Side-chain changes in a nanobody against an HPt domain-containing protein

The target is an HPt domain-containing protein from unclassified Acidobacteriota, possibly just one domain of it: MAKNFIDLEELLERTENDRELMRDLLTIFKEEFPQRHQALREAVKSVNATQVVMEAHALKGMLSNLAAVEAATAVGELERLGRKNETSKFLESLSRFEAIAKELSRQVEACMAEVSG

The starting binder is a nanobody (VHH): EVQLVESGGGLVQPGGSLTLSCAASYFSFRMYRMAWYRQAPGKKRELVAFIDGRGKTNYMDSVKGRFTISRDNAKNSVYLQMNSLRAEDTAVYYCAAKGIFRPEDSWGQGTLVTVSS

Backbone model:
Amino acid sequence: MAKNFIDLEELLERTENDRELMRDLLTIFKEEFPQRHQALREAVKSVNATQVVMEAHALKGMLSNLAAVEAATAVGELERLGRKNETSKFLESLSRFEAIAKELSRQVEACMAEVSG
Amino acid sequence: EVQLVESGGGLVQPGGSLTLSCAASYFSFRMYRMAWYRQAPGKKRELVAFIDGRGKTNYMDSVKGRFTISRDNAKNSVYLQMNSLRAEDTAVYYCAAKGIFRPEDSWGQGTLVTVSS
Repeated sequence: MAKNFIDLEELLERTENDRELMRDLLTIFKEEFPQRHQALREAVKSVNATQVVMEAHALKGMLSNLAAVEAATAVGELERLGRKNETSKFLESLSRFEAIAKELSRQVEACMAEVSG
Repeated sequence: EVQLVESGGGLVQPGGSLTLSCAASYFSFRMYRMAWYRQAPGKKRELVAFIDGRGKTNYMDSVKGRFTISRDNAKNSVYLQMNSLRAEDTAVYYCAAKGIFRPEDSWGQGTLVTVSS
């Protein structure tokens, strides 16, 4: 079964079918996620644990505001590793997050198309 | 988590004006709906105005035409311009950040506005 990292029907039910709100949130995600993701990649590449904590925390907040719980949990692990200075695990954790984020991004595009009608 | 700091409260005469400011110290500010609430002594806290991430606004009836909420996403700030102030506007004003799917709103410490001769 393909995993749903974001479920538009559930989100619309929880927001009383406020499609304009959902469109706004999805649009903001599309506009801001690439920059935050790249910043996280740069922090991991430079093995800067302080920067990894900061960037992963920001991404976790963004994903939580979209109710993308699994993606938020995945990037939260990178935040935890940074706080514990377990830098040898950064690349593996980032790779796991990026696989989820790639599929989440595809699902966000599908949700955008559906709410735009 | 969002940290919010209000400023701009003070003593003003009836008919006067004040601008309240609220600075947020966090990323992804655009994904939050921002609001001003107020609480007068002995009364329940009430919503005064809100503004979503794309700038859409709403106001309580008693302040329409007198108060204007705005946001500057580049500065992570929200403002409340209060004109034609009346004695009944006397209250502690609170800035709030409302995530759509987050379990708790974030609140500032409040700033006192006193409208008196």

The site is mostly helical. It combines hydrophobic target residues such as Leu21, Leu25, Ile28 and Met62 with the acidic Asp24, Glu31 and Glu32 and the polar Asn65. Numbering runs sequentially along each chain, with no antibody scheme. Every structure and binding effect here is computed, and none is measured. Each mutant is compared with the reference, the best design up to that point.

What happens when the binder's Arg30, in CDR1, becomes Lys?

Prediction: The mutant is less likely to bind, by the model. Arg30 lies against target Ile28 and forms salt bridges with target Glu31 and Glu32, whereas the Lys mutant cannot be placed reliably. Positive charge alone seems insufficient, perhaps because arginine's broad guanidinium group spans the acids better.

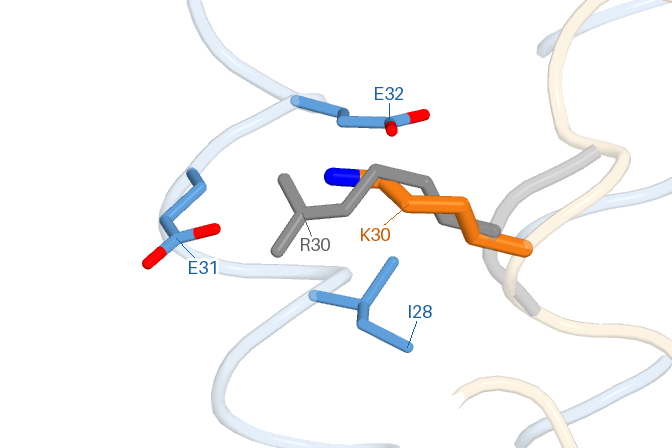
Arg30 to Lys, with the old side chain in gray, the new one in orange, and target Ile28, Glu31 and Glu32 in blue. These views use one predicted model apiece and draw its polar contacts as dashes; the text counts only contacts that most of the models share.

How does Gly53 to Thr, in CDR2, fare?

Prediction: The mutation is computed to be favorable and joins the reference. Gly53 has no consistent partner, and Thr only grazes target Leu21. Elsewhere, binder Tyr26 meets target Met54 and binder Met31 gains a backbone hydrogen bond to target Asn65, while binder Phe27 leaves target Ala58. The benefit may come indirectly, through a shift in the loops.

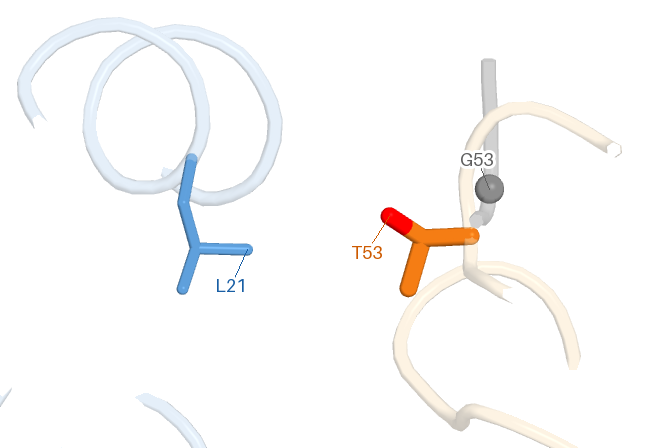
Gly53 to Thr, with target Leu21.

What about Ile100 to Gln, in CDR3?

Prediction: Predicted affinity is higher, and Gln100 is carried forward. Both residues rest on target Leu21 and Leu25 and make a backbone hydrogen bond to target Asn65, so their own contacts do not explain the gain. Binder Met31 now reaches target Phe29 but loses its backbone bond to Asn65, which binder Tyr32 contacts and hydrogen-bonds. Gln may help CDR1 settle.

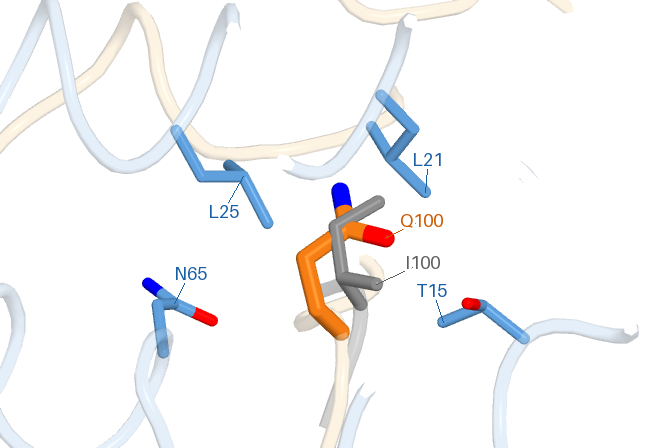
Ile100 to Gln, with target Thr15, Leu21, Leu25 and Asn65.

What does a larger ring in CDR3 do, with Phe101 to Trp?

Prediction: Predicted affinity is lower. Phe101 nestles among target Leu11, Arg14, Thr15, Met22, Asn65, Leu66 and Ala67. Trp gives up Met22 and Ala67 for target Leu25, and binder Tyr32 loses its hold on Asn65. The bigger ring probably fits this hollow less well.

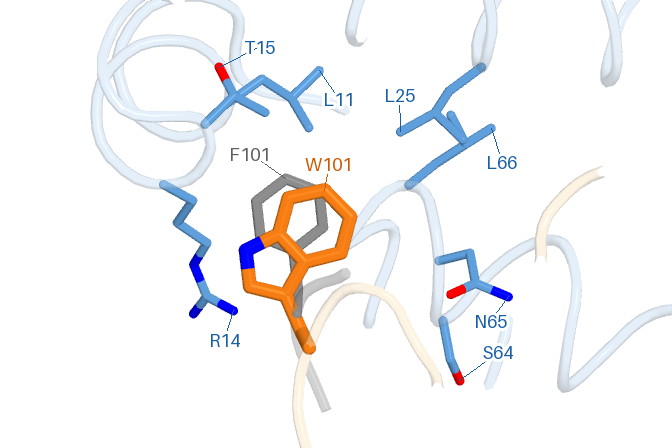
Phe101 to Trp, among target residues including Leu11, Arg14, Leu25 and Leu66.

Back in CDR1, what follows from Met31 to Gly?

Prediction: This is computed to be strongly unfavorable. Met31 sits against target Leu25, Ile28, Phe29, Met62 and Asn65, while Gly offers only a backbone hydrogen bond to Asn65. That target residue also loses its hydrogen bond with binder Tyr32 and its packing with binder Phe101. Removing the side chain likely leaves a hydrophobic pocket empty.

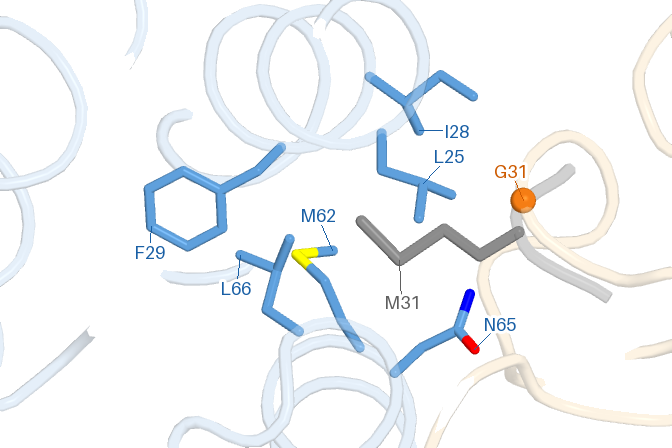
Met31 to Gly, with target Leu25, Ile28, Phe29, Met62, Asn65 and Leu66.

And if CDR3 takes a small polar residue, Phe101 to Ser?

Prediction: By the model, this mutant is less likely to bind. The ring's broad packing gives way to faint contact with target Arg14, Ser64 and Asn65, and binder Ser28 loses its hydrogen bond to target Glu32. Binder Arg33, Thr53 and Gln100 gain contacts with target Leu21, Asp24 and Arg14, respectively, but these apparently cannot replace a well-fitted ring.

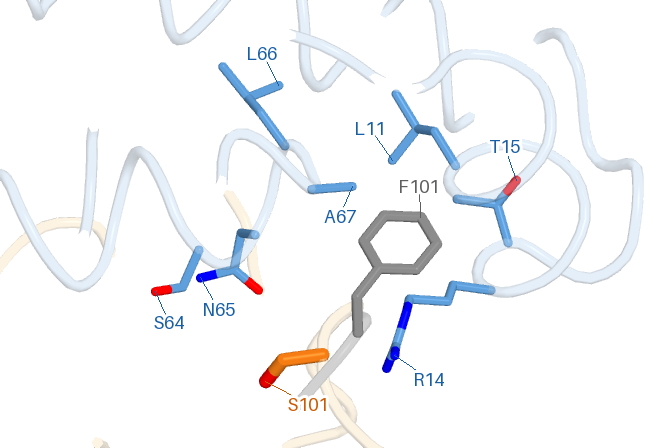
Phe101 to Ser, among target residues including Leu11, Arg14, Ser64 and Asn65.

How does an exchange of rings in CDR1, Tyr32 to His, turn out?

Prediction: The exchange is computed to be unfavorable. Tyr32 leans on target Asn65 and hydrogen-bonds to it, while His hardly reaches it. The shorter side chain may leave this space underfilled.

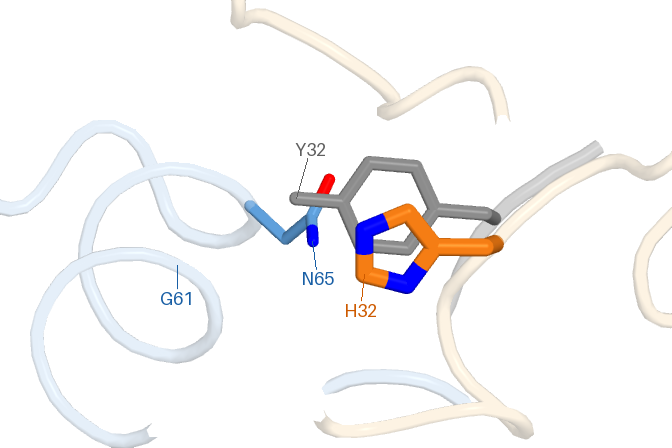
Tyr32 to His, with target Gly61 and Asn65.

What should we expect from Phe27 to Met, also in CDR1?

Prediction: The mutant is more likely to bind, by the model, and becomes the reference. By this stage Phe27 only brushes target Arg36 and Ala58. Met27 makes a backbone hydrogen bond to Arg36, so its flexibility may help by letting the main chain approach.

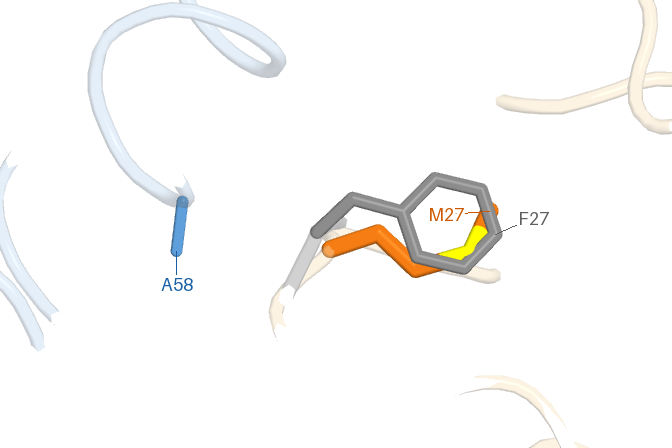
Phe27 to Met, with target Ala58.

What if one hydrophobic residue replaces another in CDR1, Met31 to Ile?

Prediction: Predicted affinity is much lower. Ile keeps target Met62 and Asn65 but loses Leu25, Ile28 and Phe29, and binder Glu1 parts from target His57. A shorter, branched side chain seems unable to follow methionine's path into the pocket.

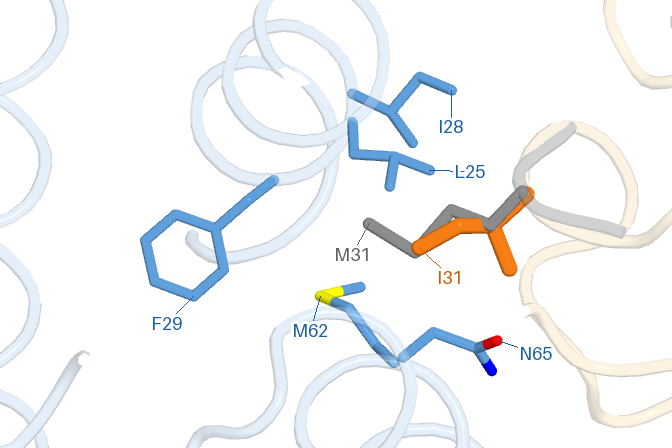
Met31 to Ile, with target Leu25, Ile28, Phe29, Met62 and Asn65.

Where does Arg30 to Gly, in CDR1, leave the binder?

Prediction: It is far less likely to bind, by the model. Gly has no side chain to cover target Ile28 or pair with target Glu31 and Glu32, and no dependable bound arrangement emerges. This suggests that arginine helps anchor the loop.

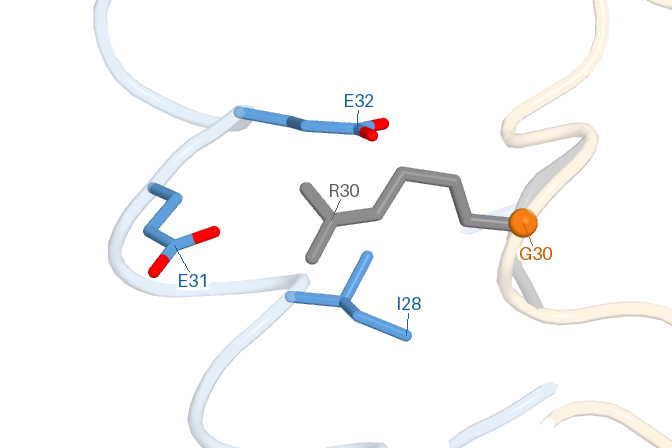
Arg30 to Gly, with the mutant laid onto the reference pose beside target Ile28, Glu31 and Glu32.

And a large aromatic residue there, Arg30 to Trp?

Prediction: The mutation is computed to be very unfavorable. The salt bridges vanish and the binder docks differently, with Trp30 against target Asn4, Leu8 and Gln107. Taken with Lys and Gly, this points to a need for both arginine's charge and its shape.

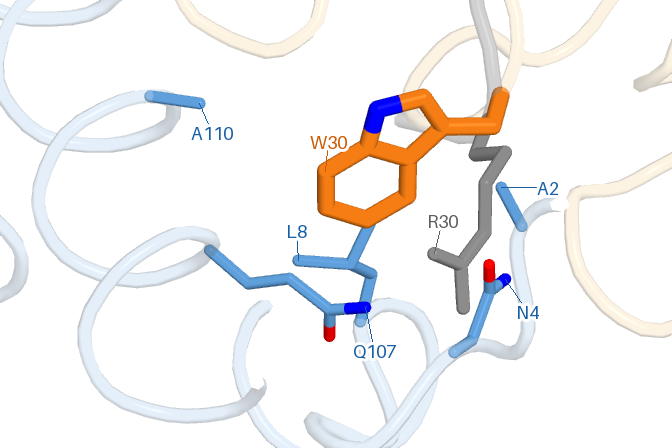
Arg30 to Trp, with the old binder laid onto the new pose near target Asn4, Leu8 and Gln107.

What comes of Tyr32 to Leu, in CDR1?

Prediction: Predicted affinity is far lower. In this reference Tyr32 only skims target Gly61 and Asn65, and Leu has no consistent partner. That small difference hardly explains the drop, but binder Glu1, Ser28 and Phe101 also lose contacts with target His57, Glu32 and Thr15, respectively. Tyrosine may help position the surrounding loops.

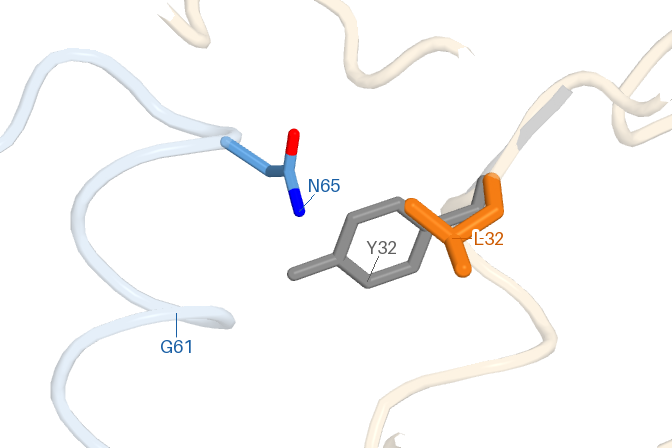
Tyr32 to Leu, with target Gly61 and Asn65.

Which way does Arg102 to Thr, in CDR3, go?

Prediction: It is computed to be favorable, and Thr102 enters the reference. Arg102 has no lasting target contact here, whereas the compact Thr rests on target Ser64. In the binder's framework, Gln3 replaces Glu1 at target His57, and in CDR2, Arg54 loses its salt bridge to target Asp24. The smaller residue may allow a closer fit.

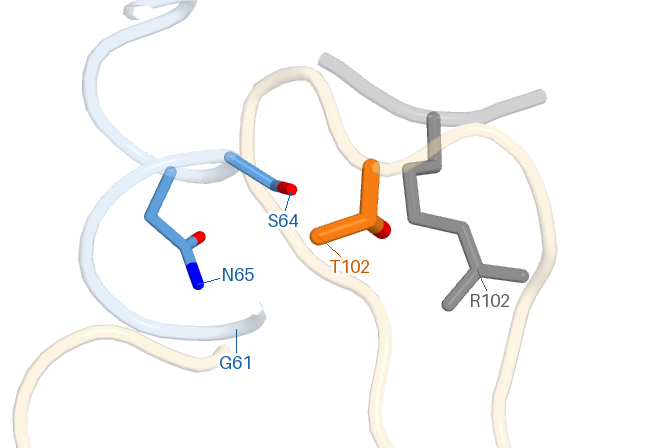
Arg102 to Thr, with target Gly61, Ser64 and Asn65.

With Thr102 in place, how does Met31 to Ile compare?

Prediction: The mutant is again much less likely to bind, by the model. This time Ile keeps target Leu25, Ile28, Met62 and Asn65, missing only Phe29. Both Ile mutants lack that contact, which suggests that reach and shape matter beyond hydrophobicity.

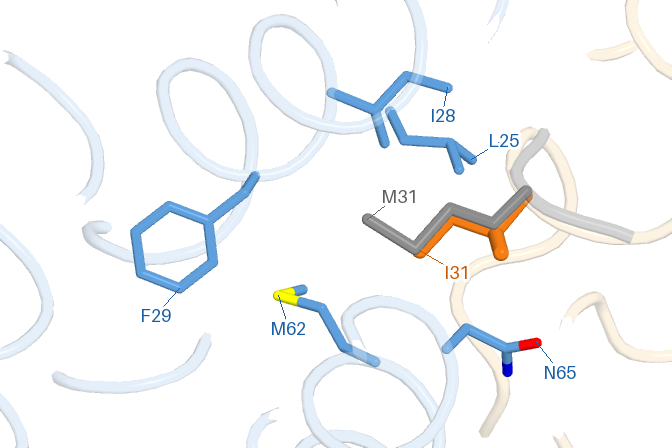
Met31 to Ile, shown with target Leu25, Ile28, Phe29, Met62 and Asn65.

What is the effect of Gln100 to Tyr, in CDR3?

Prediction: Predicted affinity is about the same, and Gln100 stays. Tyr preserves the packing against target Leu21 and Leu25 and the backbone hydrogen bond to target Asn65. Unlike the earlier Ile, both residues have a polar tip and no branch at the beta carbon, and either feature might suit this spot.

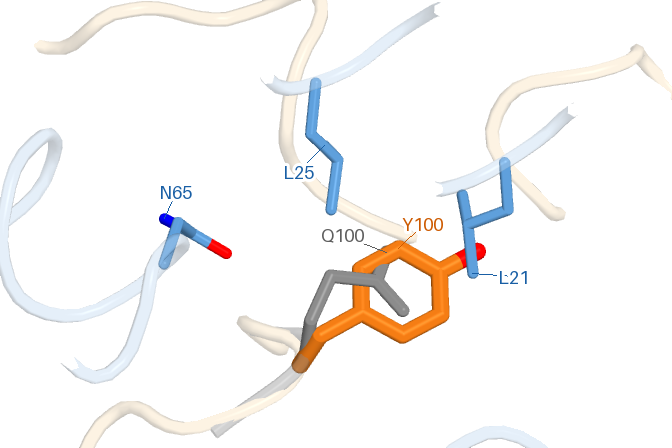
Gln100 to Tyr, with target Leu21, Leu25 and Asn65.

How does the interface respond to Ser28 to Arg, in CDR1?

Prediction: This mutation is computed to be highly unfavorable. Ser28 hydrogen-bonds to target Glu32 and tucks against target Met62, while the Arg mutant yields no trustworthy placement. Despite the nearby acid, there is probably too little room for so long a side chain.

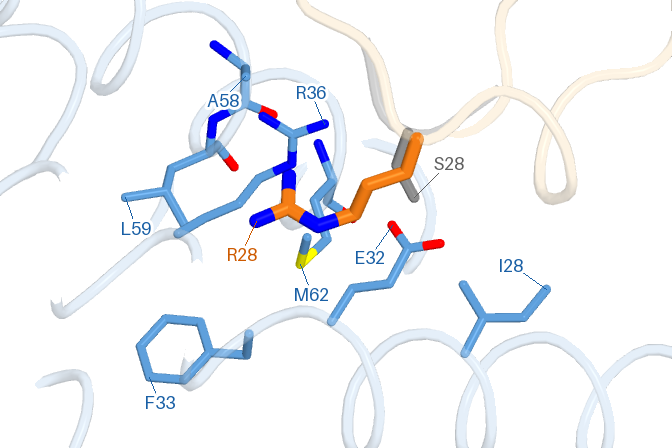
Ser28 to Arg, with the mutant laid onto the reference pose near target Glu32, Arg36 and Met62.

The best design overall carries Phe27 to Met, Gly53 to Thr, Ile100 to Gln and Arg102 to Thr. Its predicted affinity is much higher than that of the starting binder, and its interface is modelled with confidence.

Its sequence is: EVQLVESGGGLVQPGGSLTLSCAASYMSFRMYRMAWYRQAPGKKRELVAFIDTRGKTNYMDSVKGRFTISRDNAKNSVYLQMNSLRAEDTAVYYCAAKGQFTPEDSWGQGTLVTVSS

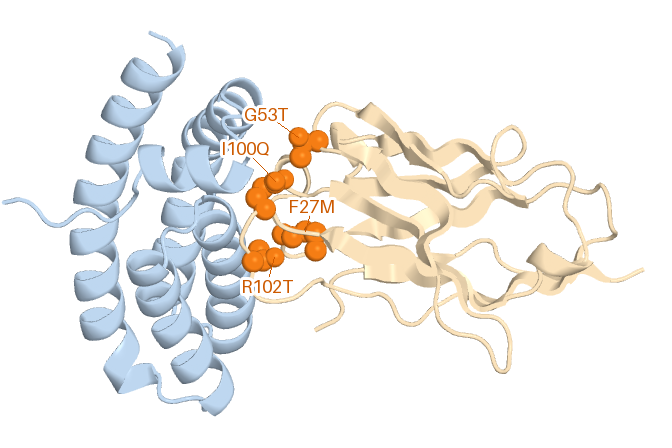
The whole final complex, with the target in pale blue, the binder in pale orange and the side chains that differ from the start as orange spheres.

So what does this target want from a binder? In CDR1, the predictions favor Arg30 to pair with target Glu31 and Glu32, and a long, unbranched Met31 for the pocket around target Leu25, Phe29 and Met62. They also favor a small, hydrogen-bonding Ser28, and Tyr32 beside target Asn65. In CDR3, they prefer Phe101 against target Leu11 and Leu66, Gln or Tyr at 100, and a compact Thr102. Binder Met27 and Thr53 appear to help through loop placement.

The changes to avoid, by the same predictions, are replacing the binder's Arg30, even with Lys, shortening or branching Met31, and putting Arg at 28, His or Leu at 32, or Trp or Ser at 101.